The target was UPF0235 protein C4532_01160, from Bacteria: MAYLQGTEQGTVVNVRVQPRSSVNGVAGVADDCLKVRVNAPPIEGAANEACRELLAKAFGIGKARVEILSGSKSRTKRILLKNLDEGTASDRIARLLQEYRPKR

The starting binder was a nanobody, numbered sequentially along its chain: QVQLVESGGGSVQAGGSLRLSCAASGSTLSRYTMAWFRQAPGKGREGVAVIRRRTAYADAVKGRFTISQDNAKNTLYLQMNSLKPEDTAMYYCAASKMRFLFPPDFIEDDMDYWGQGTQVTVSS

In silico complex, binder last:
Amino acid sequence: MAYLQGTEQGTVVNVRVQPRSSVNGVAGVADDCLKVRVNAPPIEGAANEACRELLAKAFGIGKARVEILSGSKSRTKRILLKNLDEGTASDRIARLLQEYRPKR
Amino acid sequence: QVQLVESGGGSVQAGGSLRLSCAASGSTLSRYTMAWFRQAPGKGREGVAVIRRRTAYADAVKGRFTISQDNAKNTLYLQMNSLKPEDTAMYYCAASKMRFLFPPDFIEDDMDYWGQGTQVTVSS
Repeated sequence: MAYLQGTEQGTVVNVRVQPRSSVNGVAGVADDCLKVRVNAPPIEGAANEACRELLAKAFGIGKARVEILSGSKSRTKRILLKNLDEGTASDRIARLLQEYRPKR
Repeated sequence: QVQLVESGGGSVQAGGSLRLSCAASGSTLSRYTMAWFRQAPGKGREGVAVIRRRTAYADAVKGRFTISQDNAKNTLYLQMNSLKPEDTAMYYCAASKMRFLFPPDFIEDDMDYWGQGTQVTVSS
């Protein structure tokens, strides 16, 4: 997966953040990034903490296992999911995509 | 890469129907998540309906609007029934390379390609 990379420490995710959204959550998957939305003001640290929380929830891991490696002041971030292998991370995103269903 | 051209807008009385079309060229619609957006005067551009393999709708139009596409004609449609004055807006066709999760909160920043829009006016 172009947006996921397995390492000895876990899985690194390429994330693009849309700030000032009405919701916090994973929005979708593009070729080279996982796009997320955060409902946070553009103040230091707020968007980063919202991002860590939503990724922890989406991947089913504790927030302490979510570490921003680079891009703390950028919309584009590299984020480590500690002790989560790439296959498991990929499966969790695939399930989210499969659970998408439009309402009638 | 993909070029989008809307048509089918116009004026109609409340309760009436319109069908919008969006002709695509330069690429096939099946490669994209396709959506309709609308922008009322003085308001932001908001998502109305989306389709990639399945459909989803904004709450305000559920049961009244239907999004569909004809891959053979490379054309996206929006069938609008039981129109209300609140539906008055410029309607835009849009395409995204993104695969959306959950009920798509499809906002304009998620779209890669846009048409020029077609006006829909619903009078009382």

All structures and binding outcomes described here were computed rather than measured.

The first variant was T55D/P103R, in the binder's CDR2 and CDR3 loops respectively. Neither original residue had a steady contact with the target. Looking at this pair, the predicted binding verdict was unfavorable, and the starting design remained the reference. No reliable bound pose emerged. Lost contacts could not explain this, though removing a proline may have loosened CDR3.

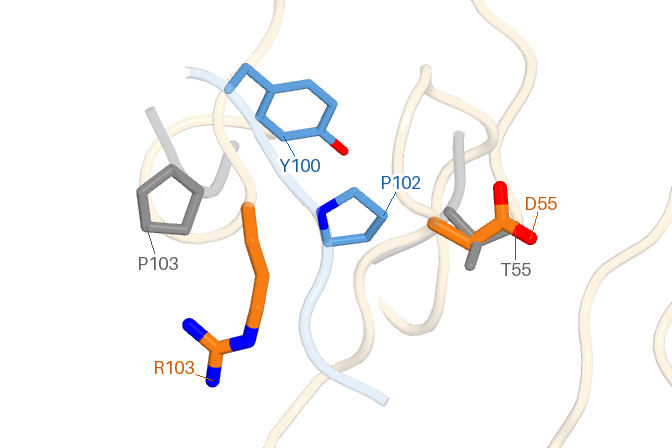
T55D/P103R overlaid on the earlier pose near target Y100 and P102, with old side chains in gray, new ones in orange and target residues in blue. Here and below, any dashes link polar atoms that lie close in one sampled model; the text goes by what most predictions agree on, which may be fewer bonds.

Next came L29I/F100Y. Binder L29, in CDR1, had no steady target contact, while F100, in CDR3, only grazed target A27, G28 and L97. Predicted binding with these mutations worsened. The complex could not be modelled with confidence, and the contacts offered no explanation for the cost of two such conservative changes.

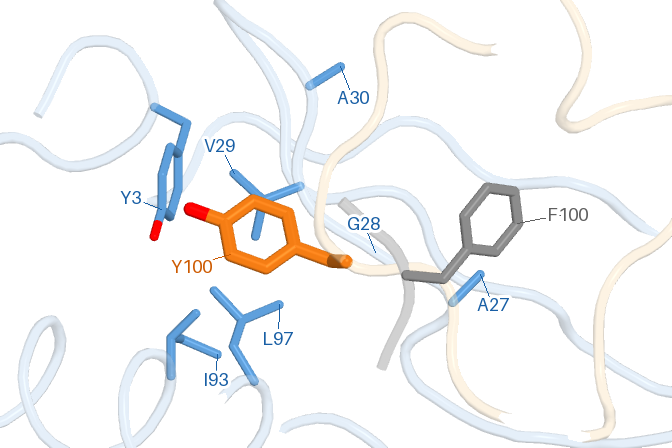
F100Y overlaid on the earlier pose, with target A27, G28, V29 and L97.

K97D/R99L removed two positive charges from CDR3. Binder K97 had brushed target V29, and R99 had formed a backbone hydrogen bond with V29 while resting against target L97. Binding to the target, given these mutations, was predicted to drop. The pose became uncertain. Leucine could in principle have kept the backbone bond, so the charge reversal at 97 or the new side-chain shape at 99 may have been responsible.

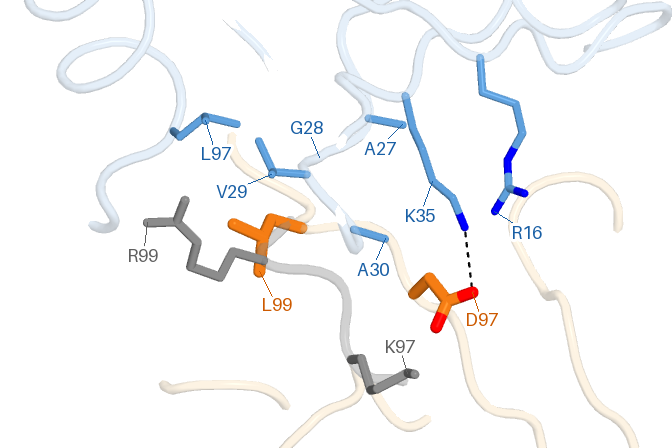
K97D/R99L with target V29, K35 and L97.

In T55P/D110G, the noncontacting binder T55 changed together with CDR3 residue D110, which had formed salt bridges with target K35 and R37. For the complex, this variant was a predicted affinity-reducing change. It gave no dependable pose. Glycine had no carboxylate to offer these basic strand residues, a plausible cause, although proline could also have distorted CDR2.

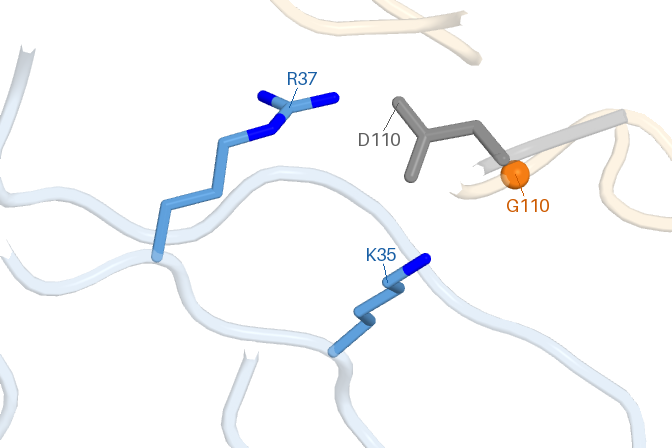
D110G overlaid on the earlier pose, with target K35 and R37.

T55I/L101G paired another mutation at binder position 55 with one in CDR3. L101 had lain against target V26, A27, G28, L96 and L97, and its backbone had hydrogen-bonded to that of A27. Looking at these mutations, the computed binding verdict was unfavorable. The binder had no convincing placement. Glycine probably left this hydrophobic patch uncovered and made the bonded backbone more flexible, though its effect was not isolated.

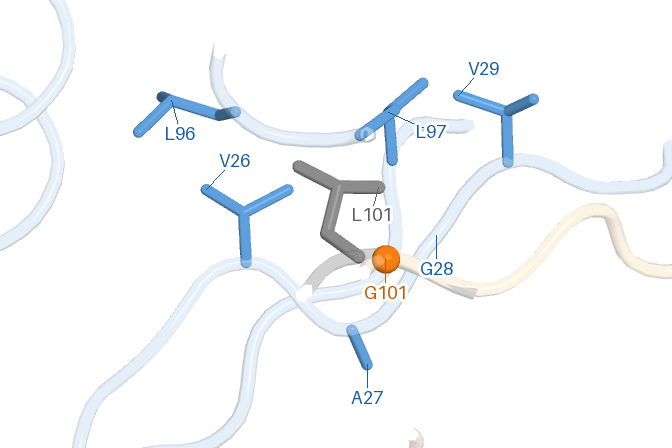
L101G with target V26, A27, G28, L96 and L97.

F100Y/L101V changed two CDR3 neighbors: F100, with its light touch on target A27, G28 and L97, and L101, on the hydrophobic patch. Predicted binding with this pair improved, and the variant became the reference. Binder Y100 kept the light contacts and also grazed target R37. V101 still packed against target V26, A27 and L96 and kept the backbone bond to A27, but no longer packed against G28 or L97. Valine favors an extended backbone, which may have suited pairing with the target strand. F100Y had fared poorly alongside L29I, so the gain could have come from valine or from the combination.

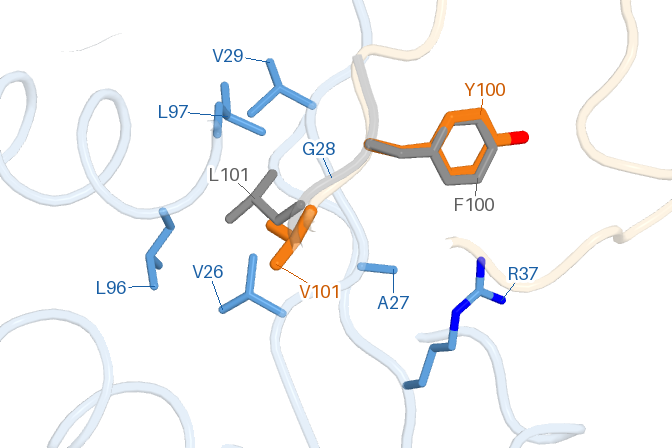
F100Y/L101V with target V26, A27, G28, R37, L96 and L97.

M98H/D110H placed two histidines in CDR3. In the new reference, binder M98 lay against target A27, G28 and K35, while D110 made a hydrogen bond to target Q18 and a salt bridge with R37. Given these mutations, modelled binding dropped sharply. No trustworthy pose was found. Histidine likely replaced neither the flexible nonpolar chain of methionine nor the negative charge of aspartate.

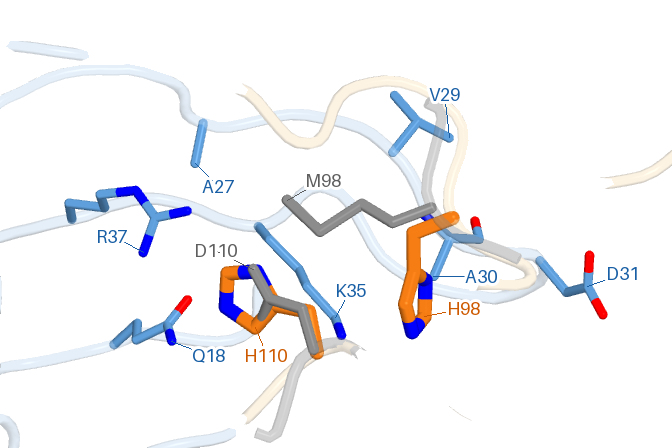
M98H/D110H overlaid on the earlier pose, with target Q18, A27, K35 and R37.

R54P/Y100R touched both CDR2 and CDR3. Binder R54 had packed against and hydrogen-bonded to target Q98, and binder Y100 had skimmed target A27, G28, R37 and L97. For the complex, this was predicted to be a strongly affinity-reducing variant. Its docking was unresolved. Proline may have cost the Q98 contact, and arginine at 100 may have been unwelcome near target R37.

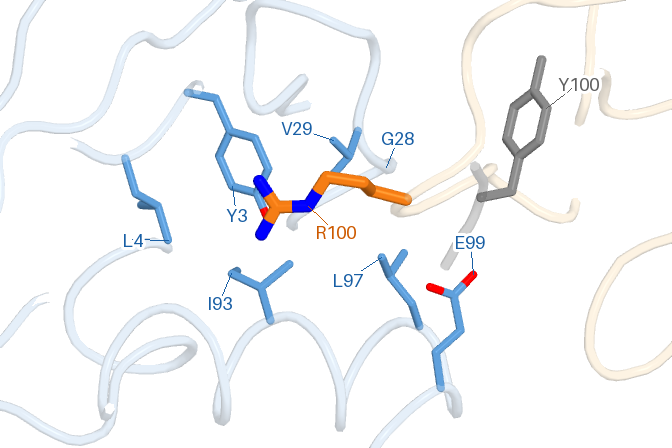
Y100R overlaid on the earlier pose, with target G28, V29, L97 and E99.

R99I/D110N removed a charge of each sign from CDR3. Binder R99 had a backbone bond to target V29, packing against L97 and a salt bridge with E99, while D110 engaged target Q18 and R37. Looking at this variant, the predicted binding verdict was strongly unfavorable. The model did not settle on a pose. Neither new side chain could form a salt bridge, and this variant alone could not show which loss mattered.

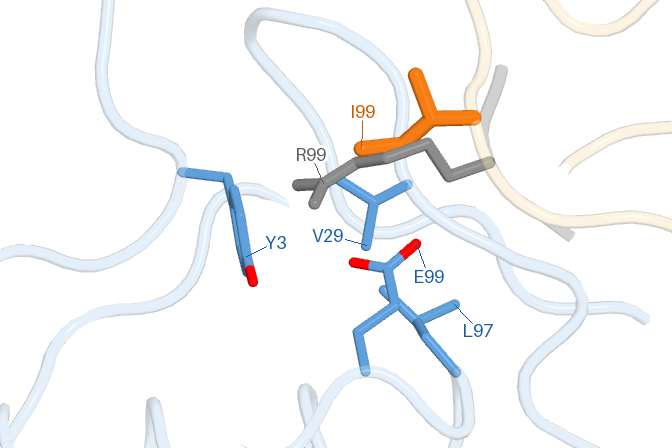
R99I overlaid on the earlier pose, with target Y3, V29, L97 and E99.

Y100G/D105T removed the binder's aromatic ring beside target A27, G28, R37 and L97, along with the CDR3 aspartate that formed another salt bridge with target R37. Computed binding with these mutations worsened greatly. No confident arrangement of the complex remained. A more flexible loop, the missing negative charge, or both could have accounted for it.

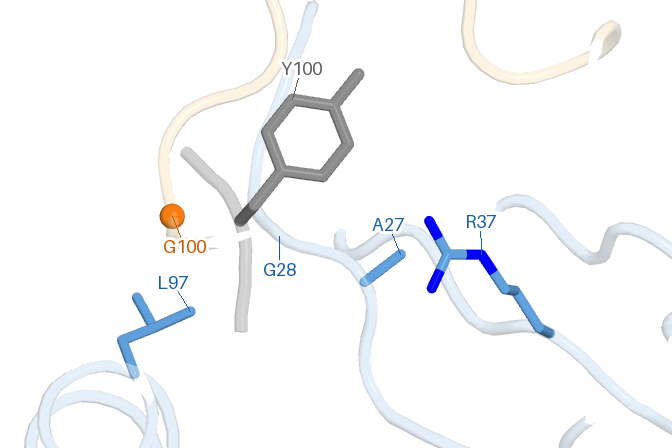
Y100G with target A27, G28, R37 and L97.

R99I/E108A again replaced the binder arginine that contacted target V29, L97 and E99, this time together with a CDR3 glutamate that had no steady target contact. Given this pair, predicted binding rose substantially, and the variant became the reference. I99 kept the backbone bond to V29 and packed against target V29, L97 and E99, while A108 made no steady contact. In CDR2, binder R52 gained a salt bridge with target E99, R53 gained packing against target R101, and R54 traded its earlier hydrogen bond to Q98 for one involving the backbone.

Isoleucine plausibly suited the nonpolar V29 and L97 and freed target E99 for binder R52, although a contribution from E108A could not be excluded. The result also pointed to D110N as the likelier liability in R99I/D110N.

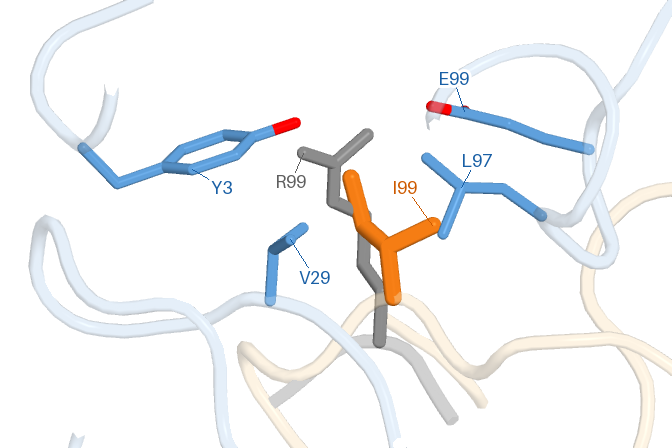
R99I with target Y3, V29, L97 and E99.

R53G/Y100H followed. In the new reference, binder R53 lay against target E99 and the like-charged R101, and binder Y100 shared a backbone hydrogen bond with target Q98. For the complex, the variant was a predicted affinity-reducing change, and a large one. H100 kept the backbone bond, but G53 had no steady contact, and binder D105 lost a backbone hydrogen bond to target R37. Lost CDR2 packing or a shift of CDR3 around the smaller ring may have been the cause.

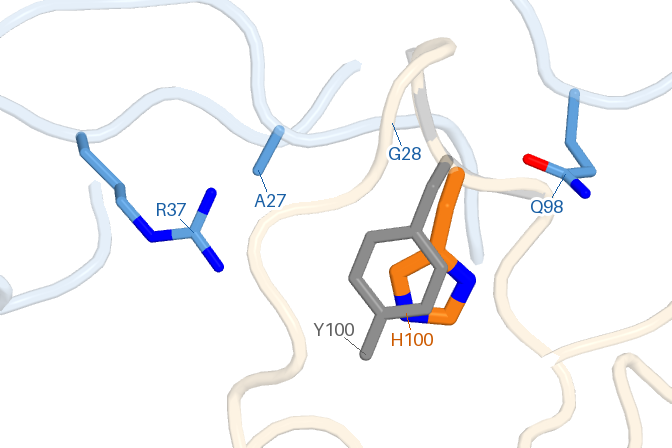
Y100H with target A27, G28, R37 and Q98.

R52P/I99M changed two binder residues that met target E99: R52 through a salt bridge, and I99 through packing that extended to target V29 and L97, alongside its backbone bond to V29. Looking at these mutations, the modelled binding verdict was strongly unfavorable. The pose could not be established. Proline removed the charge and may have bent CDR2, while methionine remained hydrophobic but lacked the branching of isoleucine.

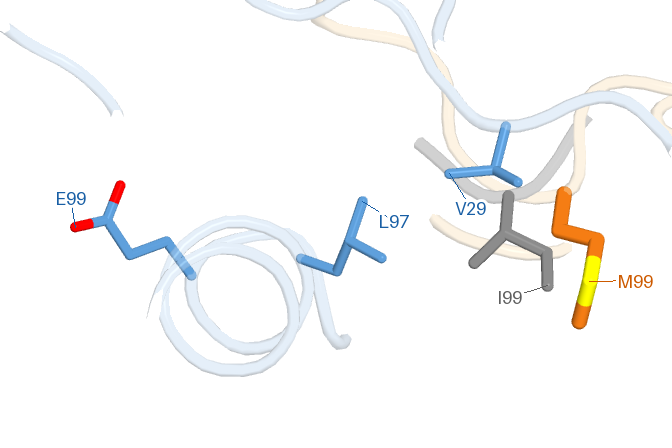
I99M with target V29, L97 and E99.

I99R/Y100F restored two starting residues in CDR3. Binder I99 had packed against target V29, L97 and E99, and the backbones of I99 and Y100 had bonded to target V29 and Q98 respectively. Predicted binding with this reversion worsened. R99 kept the V29 bond and L97 contact and regained its salt bridge with E99, but no longer packed against V29. F100 lacked the Q98 bond and only brushed target A27, G28, L96 and L97, and binder R54 also lost its backbone bond to Q98. Since A108 was still present, the result supported the I99 and Y100 pair, probably for its closer fit along the target's 97 to 99 loop.

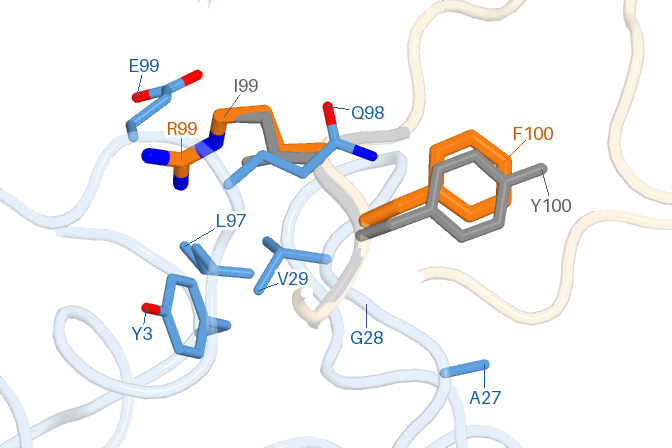
I99R/Y100F with target V29, L97, Q98 and E99.

R53P/D105E altered the CDR2 arginine lying against target E99 and R101, and the CDR3 aspartate that now formed salt bridges with target R20 and R37 and a backbone hydrogen bond to R37. Binding to the target, given these mutations, was predicted to drop steeply. No reliable pose was obtained. Glutamate kept the charge, so its extra length or the backbone constraint of proline seemed the likely problem.

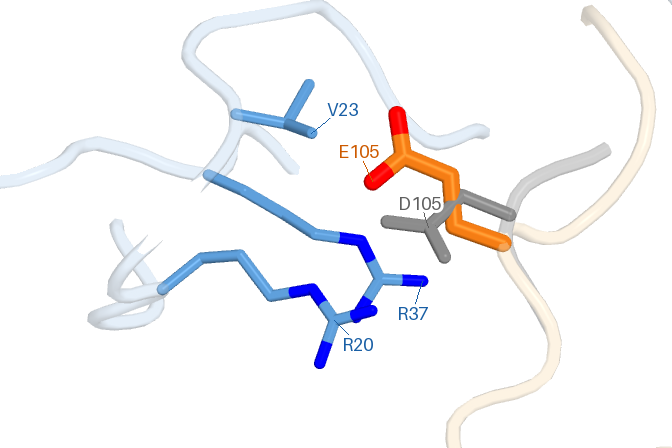
D105E overlaid on the earlier pose, with target R20, V23 and R37.

R52A/R53Y replaced adjacent CDR2 arginines, the first salt-bridged to target E99 and the second packed against target E99 and R101. For the complex, this was computed to be a strongly affinity-reducing variant. The binder's position was left uncertain. Losing the positive charge beside E99 was a plausible reason, consistent with R52P/I99M, though the bulky tyrosine may have contributed.

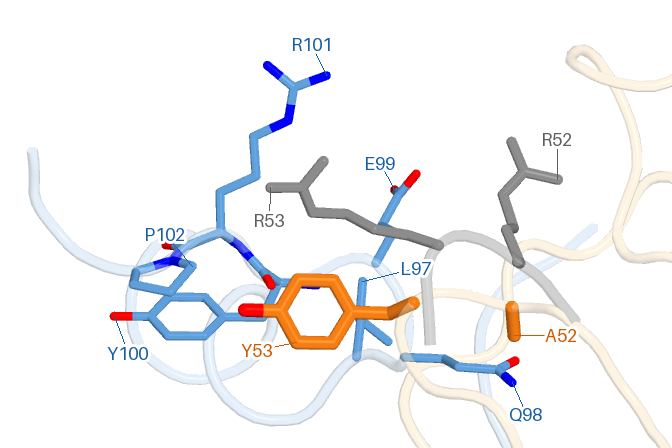
R52A/R53Y overlaid on the earlier pose, with target Q98, E99 and R101.

P104Q/D110K changed a CDR3 proline that just reached target Q98 and the aspartate salt-bridged to target R37. Looking at this pair, the predicted binding verdict was strongly unfavorable. The complex had no well-defined pose. Lysine put a positive charge near target K35 and R37, probably turning attraction into repulsion, and the loop may also have missed the rigidity of proline.

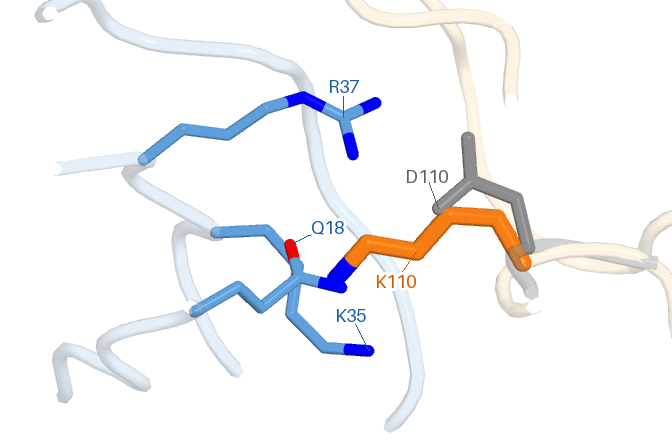
D110K overlaid on the earlier pose, with target Q18, K35 and R37.

R53Q/R54K returned to CDR2, where R53 lay against target E99 and R101, and R54 packed against target Q98 and made a backbone hydrogen bond to it. Predicted binding with these mutations held about level, and the reference was kept. Q53 retained packing against E99, losing both the R101 contact and the like-charge proximity. K54 kept the hydrogen bond but not the packing. Arginine thus appeared dispensable at both positions when other long polar side chains took its place.

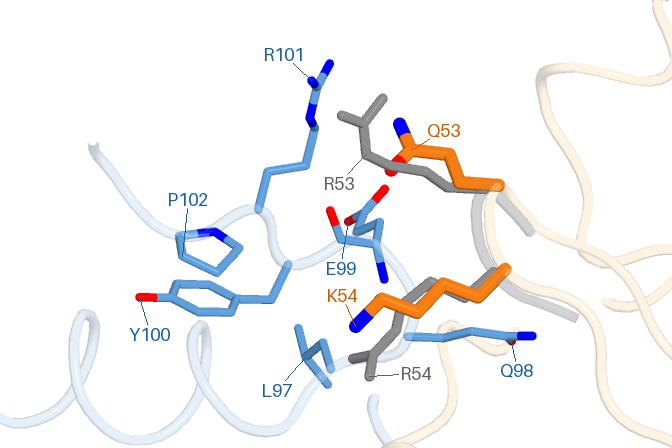
R53Q/R54K with target Q98, E99 and R101.

R53V/M98V put valine in place of binder R53, beside target E99 and R101, and binder M98, which stretched across target A27, G28, A30 and K35. Given these mutations, computed binding dropped markedly. No credible pose resulted. The short, branched side chain may have lacked the reach needed at either site.

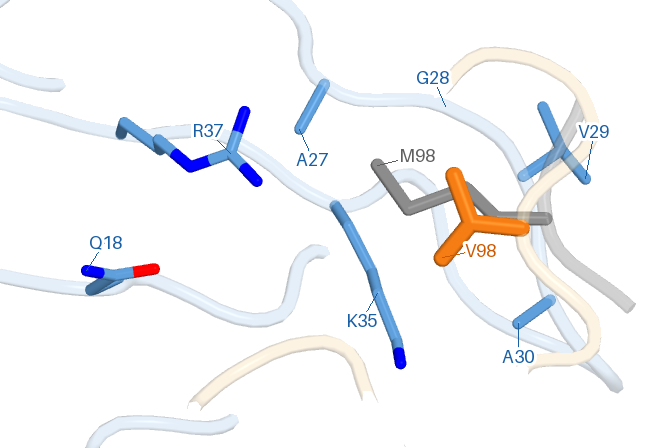
M98V with target A27, G28, A30 and K35.

The best design overall was the R99I/E108A variant, carrying R99->I/F100->Y/L101->V/E108->A relative to the start. It was predicted to bind far better than the starting nanobody, with a confidently modelled interface: QVQLVESGGGSVQAGGSLRLSCAASGSTLSRYTMAWFRQAPGKGREGVAVIRRRTAYADAVKGRFTISQDNAKNTLYLQMNSLKPEDTAMYYCAASKMIYVFPPDFIADDMDYWGQGTQVTVSS

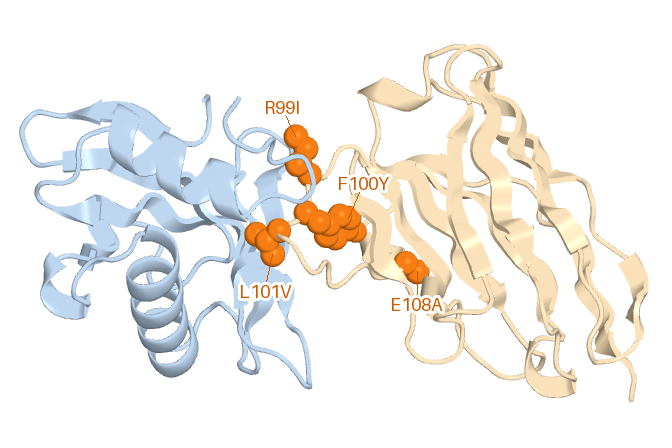
The whole final complex, with the target in pale blue, the binder in pale orange and side chains that differ from the start as orange spheres.

The predictions favored a CDR3 that paired its backbone with two stretches of the target: binder I99 and V101 with strand residues V29 and A27, and binder Y100 and F102 with Q98 and L96. The preferred side chains were a long, flexible methionine at 98, branched hydrophobic residues at 99 and 101, and tyrosine at 100. Beside this core, binder D105 and D110 supplied negative charge to target R37, with D105 also reaching target R20 and binder I107 packing against R37. In CDR2, the models favored a positive residue at 52 for target E99 and long polar residues at 53 and 54.

The predictions disfavored replacing either aspartate, putting glycine at binder 100 or 101, swapping M98 for histidine or valine, and introducing proline into CDR2. Because every variant carried two mutations, these preferences remained inferences from paired changes.